# Designing a nanobody against an acyl-CoA thioesterase

The target is an acyl-CoA thioesterase from Lachnospiraceae, possibly one domain of the full protein. The site is a face of β-strands and nearby loops, with charged side chains set among small nonpolar ones.

Target sequence: MTKEEIKARVESNGFAKHIGIEILEADQGHAAGRIVLAPIHGNPIGSIHGGCIFTLVDTIAGTAFVSTGKSCTTLSSNIDFLNAAIKSKVLTARAEPVRIGNHIAVFDVRVTDERNVLIARASVTFYVLNSK

Starting binder, a 122-residue nanobody: QVQLQESGGGLVQAGGSLRLSCAASGNIFNIYKYGWYRQAPGKEREFVAGIFSDGVTVYADSVKGRFTISRDNAKNTVYLQMNSLKPEDTAVYYCAVEKPKRGRLTDVEPYWGQGTQVTVSS

In silico complex, binder last:
Amino acid sequence: MTKEEIKARVESNGFAKHIGIEILEADQGHAAGRIVLAPIHGNPIGSIHGGCIFTLVDTIAGTAFVSTGKSCTTLSSNIDFLNAAIKSKVLTARAEPVRIGNHIAVFDVRVTDERNVLIARASVTFYVLNSK
Amino acid sequence: QVQLQESGGGLVQAGGSLRLSCAASGNIFNIYKYGWYRQAPGKEREFVAGIFSDGVTVYADSVKGRFTISRDNAKNTVYLQMNSLKPEDTAVYYCAVEKPKRGRLTDVEPYWGQGTQVTVSS
């Protein structure tokens, strides 16, 4: 995807834009994205809200799929929160295809912070909307 | 295929300043992130500061406000300006870069320098 296409995708996704998700790269079923963390992302105990991490995961996995030229909706996802992001400043999500079928696609996503600590790992399954 | 050369380390009194440099050479196209790490005797290597290809910077809490990371793209060099140095800043400082493996940010590979000693005397 070009920089113009990436910008348009972020601007068309009001929730991702609101929490500050940046798409760094998306091509051929791969995507990388980032959040620079701010107080709005935290929960009352100072950790990063799990829903924020999941939104990053879902957005970047969806972007990876769309980079293949198809459209999708999230069918299911599983996420493991492997380390607390209490002192993290930047989260980076990296999505890679496991399988892209005609009706179902599966992506693996890893989330690391600026220290290269693995914060979360996820599997995201999409239903293909324009399969023909 | 990326070589990193740190310089600028040395002995300095508490409250003093040093500027570390890290020159990157070899296959340096598309470096995604430069980072500084440090390792004190008997401790694990820890993150100090990072700068991404788009200029975003990040700092460990222990150095925030005292250290500044910067980059000179023309020289393929990253700097760490260290001010208000404390004895606990004594460590070997390592430069590291992350570079896409097979041209994708989804698969990055780190490269490390040899390190430069910083010693802060009281």

Residues are numbered sequentially along each chain, without an antibody numbering scheme. Every structure here, and every gain, loss or tie, is computed rather than measured. Each design is made from, and compared with, the best so far, called the template.

## 1. D54E and V58K

Q: In the binder's CDR2, Asp54 forms a salt bridge with target Arg34 and lies near Glu22, while Val58 rests against target Lys89, Val90 and Glu114. Do D54E and V58K make a better or a worse binder?

A: A far worse one, by prediction. The variant has no reliable placement on the target. Lysine may be too long for the valine's spot and repelled by Lys89, but either substitution could be responsible.

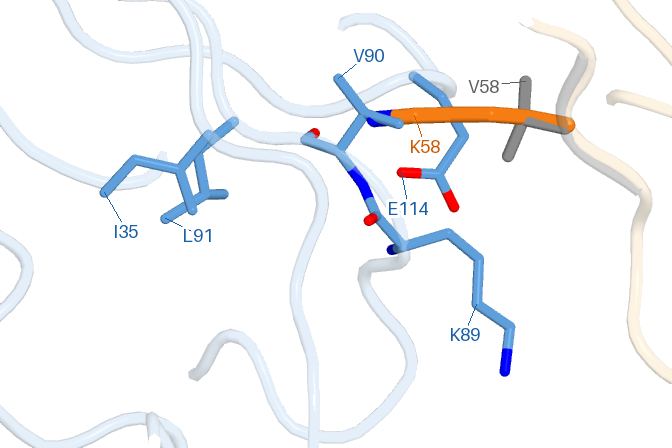
V58K on the template's pose near target Lys89, Val90 and Glu114, with the old side chain gray, the new one orange and target residues blue. These views use one predicted model apiece and draw its polar contacts as dashes; the text counts only contacts that most of the models share.

## 2. F52V and R104M

Q: Binder Phe52, in CDR2, lies against target Val90. Arg104, in CDR3, hydrogen-bonds to the backbone of target Asp27 and leans on His30. What do F52V and R104M do to affinity?

A: They are predicted to reduce it sharply, and no convincing complex emerges. Valine offers less surface than the ring, and methionine cannot donate arginine's hydrogen bonds, so both losses may matter.

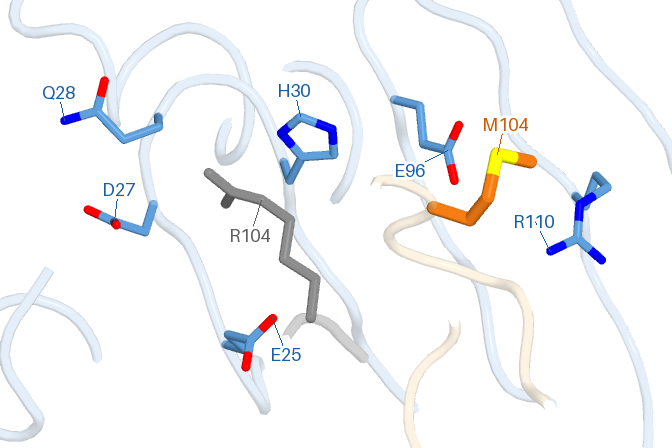
R104M on the template's pose, near target Asp27, Gln28 and His30.

## 3. V58L and Y59R

Q: Binder Val58 contacts target Lys89, Val90 and Glu114, and its CDR2 neighbour Tyr59 grazes Lys89. Would V58L with Y59R hurt the binder's grip?

A: Yes, predicted binding weakens greatly, with no dependable pose. Leucine may fit less well than compact valine, and arginine could bring a positive charge close to Lys89.

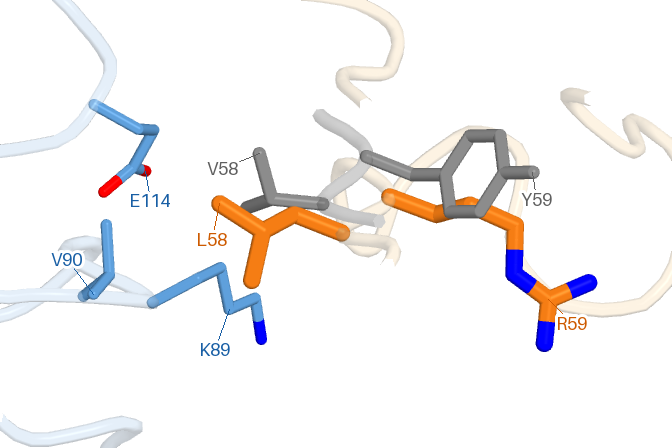
V58L and Y59R beside target Lys89, Val90 and Glu114.

## 4. Y59R and R104K

Q: Binder Tyr59 only brushes target Lys89, whereas Arg104 engages Asp27 and His30. Is Y59R with R104K affinity-enhancing, affinity-reducing or neutral?

A: Strongly affinity-reducing, as modelled, and the binding position is uncertain. Lysine keeps arginine's charge but lacks its flat, multiply hydrogen-bonding tip. Y59R also appears in design 3, however, and could explain both results.

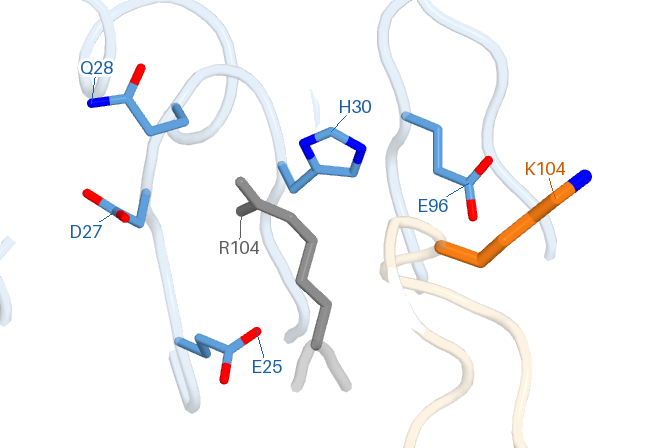
R104K on the template's pose, near target Glu25, Asp27 and His30.

## 5. L105F

Q: Binder Leu105, in CDR3, touches target Leu24 and Glu25 and makes backbone hydrogen bonds to Glu25 and Arg94. What would you anticipate from L105F?

A: An improvement is predicted, and this design becomes the template. The pose shifts, setting Phe105 against target Glu25, His30, Ala31, Ala32, Arg94, Ala95 and Glu96, with backbone hydrogen bonds to Arg94 and Glu96. The small alanines probably leave room for a broad ring to lie on the strands.

Elsewhere, binder Arg104 gains salt bridges to target Glu96 and Asp108, Phe52 reaches Arg34, and Asp54 escapes the like charge of Glu22. Binder Tyr32 leaves target Leu24, and Glu98 loses its hydrogen bond to Asn116. The benefit may come from this whole rearrangement.

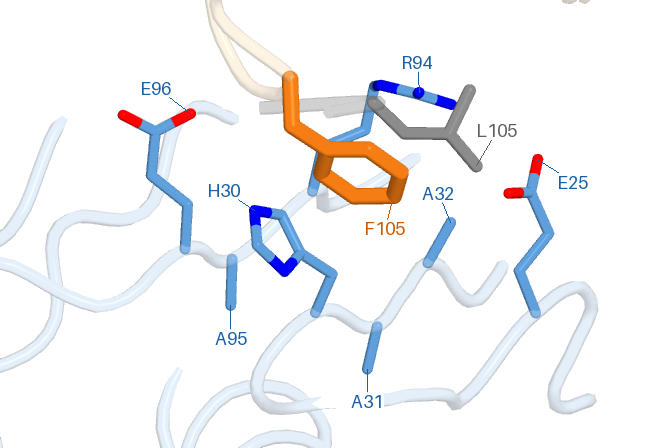
L105F, with the two binders overlaid, among target Glu25, His30, Ala31, Ala32, Arg94 and Glu96.

## 6. Y32K and V58L

Q: Binder Tyr32, in CDR1, now touches and hydrogen-bonds to target Thr92, while Val58 still meets Lys89, Val90 and Glu114. How does Y32K with V58L fare against the template?

A: It fares worse in the prediction. Lys32 forms a salt bridge with target Glu25 but sits near the like-charged Arg94. Leu58 retains only Val90, and binder Arg104 loses its bridge to target Asp108. The repulsion and lost contacts plausibly outweigh the new ion pair.

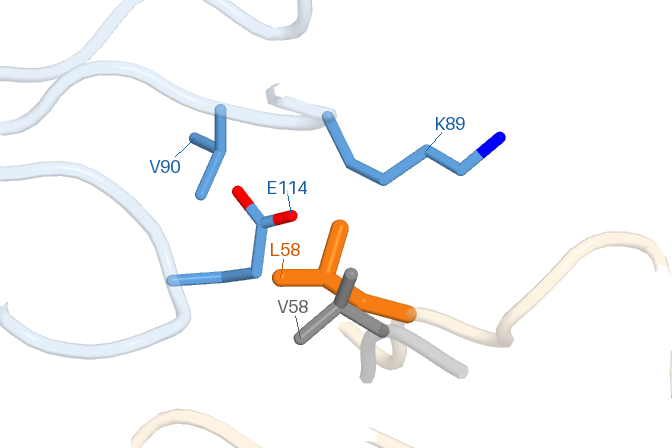
V58L next to target Lys89, Val90 and Glu114.

## 7. V58W and E109H

Q: Binder Val58 sits against target Lys89, Val90 and Glu114, and Glu109, in CDR3, skims Asn116. Do V58W and E109H give a better or a worse binder?

A: A much worse predicted binder, lacking a credible pose. Tryptophan may be too bulky here. Every larger residue tried at position 58 accompanies a decline, though always alongside another substitution.

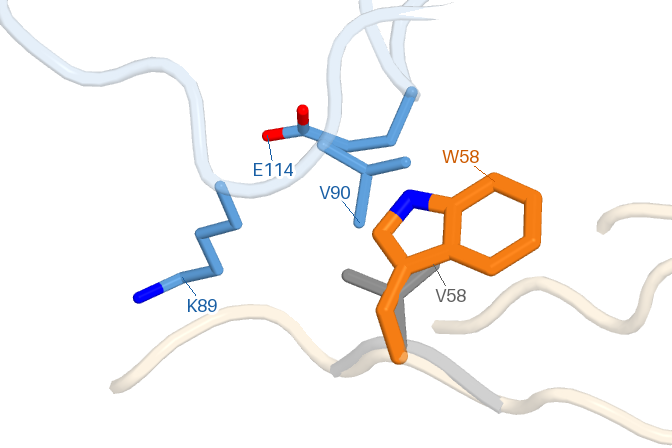
V58W on the template's pose, facing target Lys89, Val90 and Glu114.

## 8. F52Y and V56L

Q: In the binder's CDR2, Phe52 contacts target Arg34 and Val90, and Val56 contacts Arg34. What do F52Y and V56L do to affinity?

A: They raise predicted affinity, and both pass into the template. Tyr52 keeps only the Val90 contact, while Leu56 spans Arg34 and Val90. The longer leucine may cover this patch more fully while the aromatic ring is preserved, but neither substitution is tested alone.

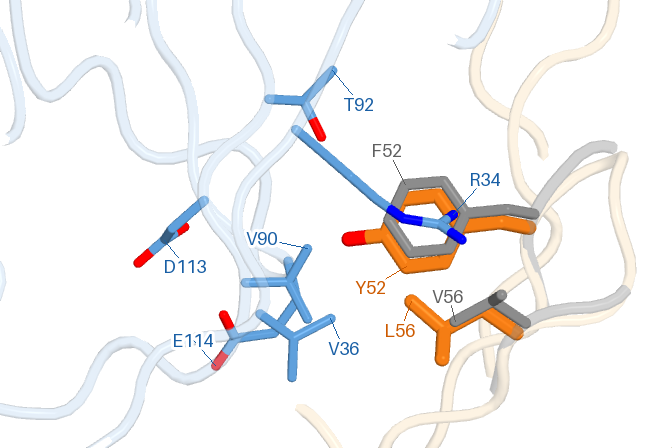
F52Y and V56L near target Arg34, Val36 and Val90.

## 9. Y52R

Q: Binder Tyr52 rests on target Val90. Would Y52R hurt the binder's grip?

A: Yes, binding is expected to weaken severely, and no trustworthy pose is found. Arginine puts a flexible, positive side chain by nonpolar Val90 and near target Arg34. Together with design 2, this suggests that the position prefers an aromatic ring.

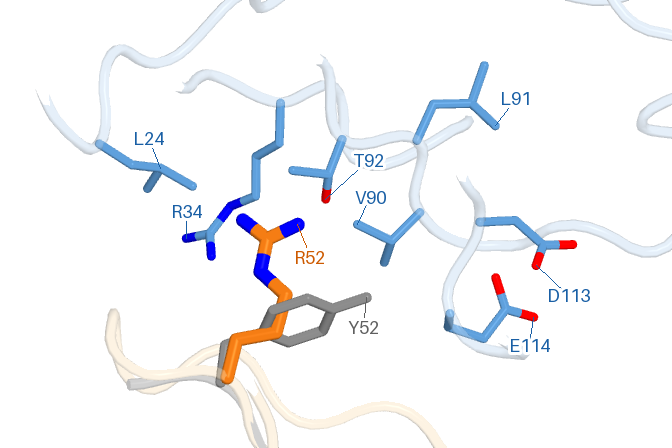
Y52R on the template's pose, near target Arg34, Val90 and Thr92.

## 10. E98Q and P110E

Q: In the binder's CDR3, Glu98 lies against target Asn116, which Pro110 hardly reaches. Is E98Q with P110E affinity-enhancing, affinity-reducing or neutral?

A: Strongly affinity-reducing, by computation. Gln98 still contacts Asn116, and Glu110 both touches it and hydrogen-bonds to it. Binder Pro100 gains contact with target Arg94, but Tyr52 leaves Val90 and binder Val108 leaves Arg94. These exchanges do not readily explain so large a drop.

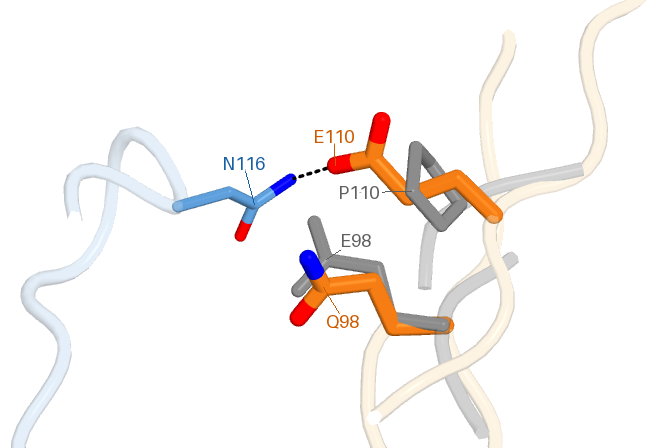
E98Q and P110E beside target Asn116.

## 11. P110E

Q: Binder Pro110 has only a glancing contact with target Asn116. What would you anticipate from P110E alone?

A: A steep predicted decline, with no well-defined complex. So slight a contact cannot account for it. Proline restricts the backbone, so it may help hold CDR3 in shape.

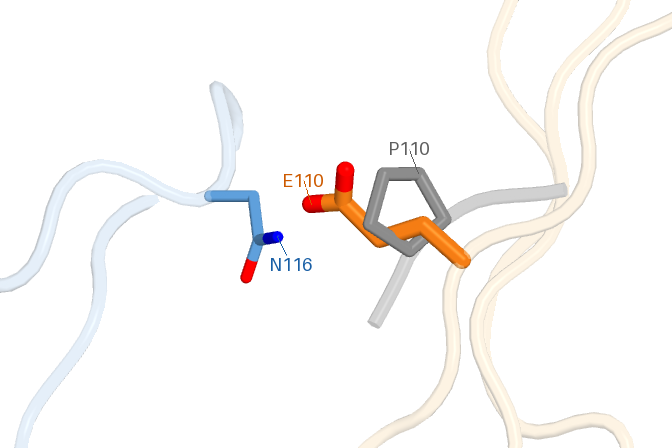
P110E on the template's pose, near target Asn116.

## 12. E98Q

Q: Binder Glu98 touches target Asn116. How does E98Q alone fare against the template?

A: It is predicted to fare far worse, without a reliable pose. Glutamine keeps the size but removes the charge, which perhaps supports the binder's own loop; the target contacts offer no explanation. Each half of design 10 is therefore costly by itself.

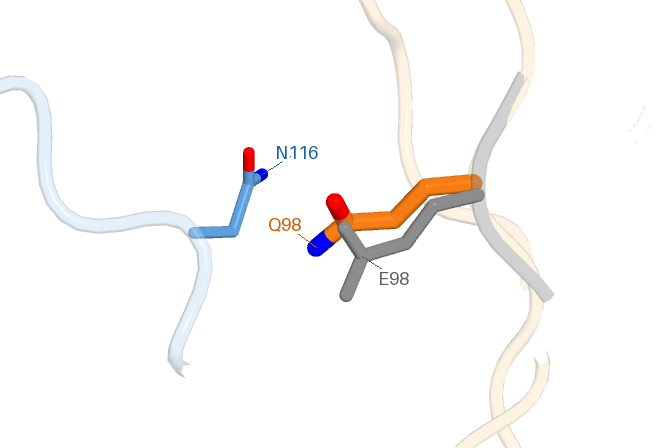
E98Q on the template's pose, near target Asn116.

## 13. Y32D and D107E

Q: In the current template, binder Tyr32 only grazes target Thr92, Arg94 and Thr112, and Asp107, in CDR3, forms a salt bridge with target Arg110. Do Y32D and D107E make a better or a worse binder?

A: A better one, by prediction, and it becomes the template. Asp32 forms a salt bridge with Arg94, while Glu107 lies against Arg110 without the former bridge. Binder Lys33 gains packing against target Glu114 and Pro100 against Arg94, while Glu98 leaves Asn116. An acid near Arg94 plausibly helps, consistent with lysine's poorer showing in design 6, although D107E may contribute too.

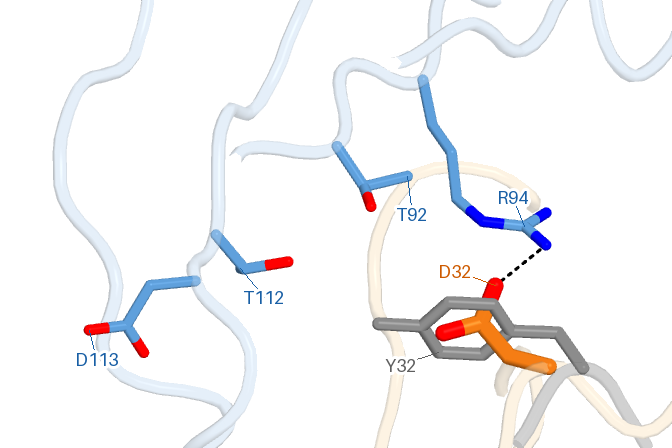
Y32D near target Thr92, Arg94 and Thr112.

## 14. K33L and Y34M

Q: In the binder's CDR1, Lys33 lies along target Glu114 and hydrogen-bonds to its backbone, while Tyr34 has no consistent target contact. What do K33L and Y34M do to affinity?

A: They leave predicted affinity about the same, so the template stays. Leu33 keeps the packing without the hydrogen bond, and Met34 likewise finds no steady partner. Binder Glu98 regains target Asn116, while Asp32 loses its salt bridge and Phe105 its backbone hydrogen bond to Arg94. None of the lost bonds seems indispensable.

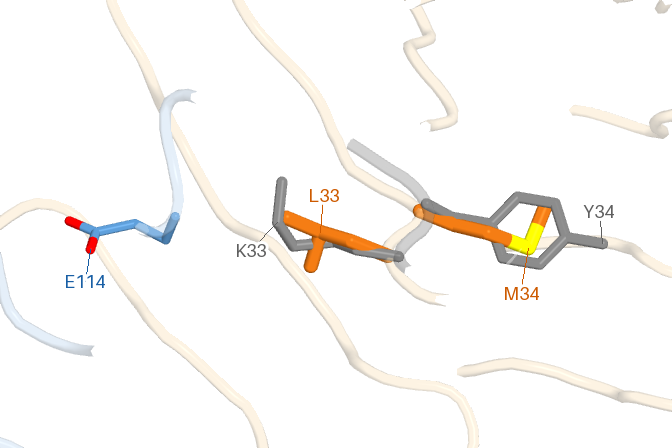
K33L and Y34M near target Glu114.

## 15. R104A and T106R

Q: Binder Arg104 forms salt bridges with target Glu96 and Asp108, despite nearby Arg110. Thr106, also in CDR3, contacts target Arg94, Ala95, Glu96 and Arg110, with a backbone hydrogen bond to Glu96. Would R104A with T106R hurt the binder's grip?

A: Yes, modelled binding weakens greatly, and no clear pose remains. Alanine cannot form the bridges, and arginine at 106 would probably crowd a spot flanked by two target arginines.

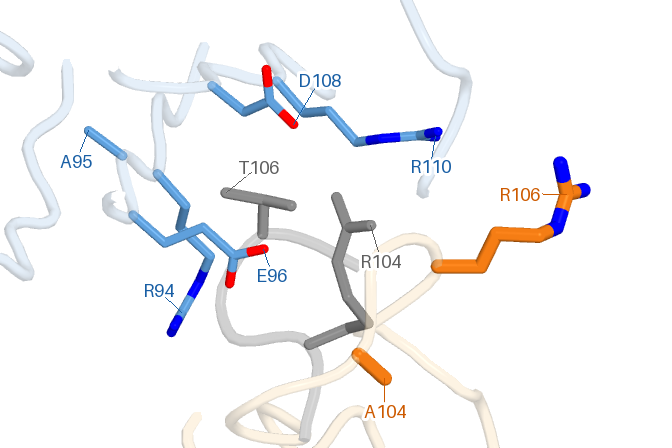
R104A and T106R on the template's pose, near target Arg94, Glu96, Asp108 and Arg110.

## What this target wants from a binder

The best overall is design 13, which carries Y32D, F52Y, V56L, L105F and D107E. It is predicted to bind far better than the starting nanobody, and its interface is modelled with confidence.

Final sequence: QVQLQESGGGLVQAGGSLRLSCAASGNIFNIDKYGWYRQAPGKEREFVAGIYSDGLTVYADSVKGRFTISRDNAKNTVYLQMNSLKPEDTAVYYCAVEKPKRGRFTEVEPYWGQGTQVTVSS

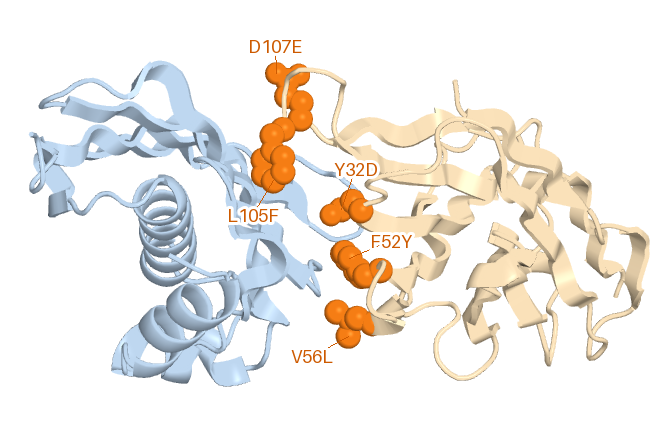
The final complex, with the target pale blue, the binder pale orange and side chains that differ from the start as orange spheres.

The predictions favor a CDR3 that lies along the target's strands. Phenylalanine at binder position 105 covers the patch around target Ala31 and Ala32, and the backbone at 105 and 106 hydrogen-bonds to Arg94 and Glu96. Arginine at 104 pairs with target Glu96 and Asp108, with a compact threonine at 106 beside it.

In CDR2, they favor an aromatic ring at 52 over target Val90, leucine at 56 against Arg34 and Val36, and a small valine at 58. Binder acids meet the target's positive residues: Asp32 with Arg94, Asp54 with Arg34, Glu107 against Arg110, and framework Asp61 with Lys89. Binder Lys33 and framework Phe47 contact the loop around target Glu114, though position 33 appears to tolerate leucine.

The clearest substitutions to avoid are Y52R, E98Q and P110E, each predicted to be very costly alone. Evidence from paired substitutions also argues against enlarging 58, replacing Arg104, or placing a positive charge at 32, 59 or 106.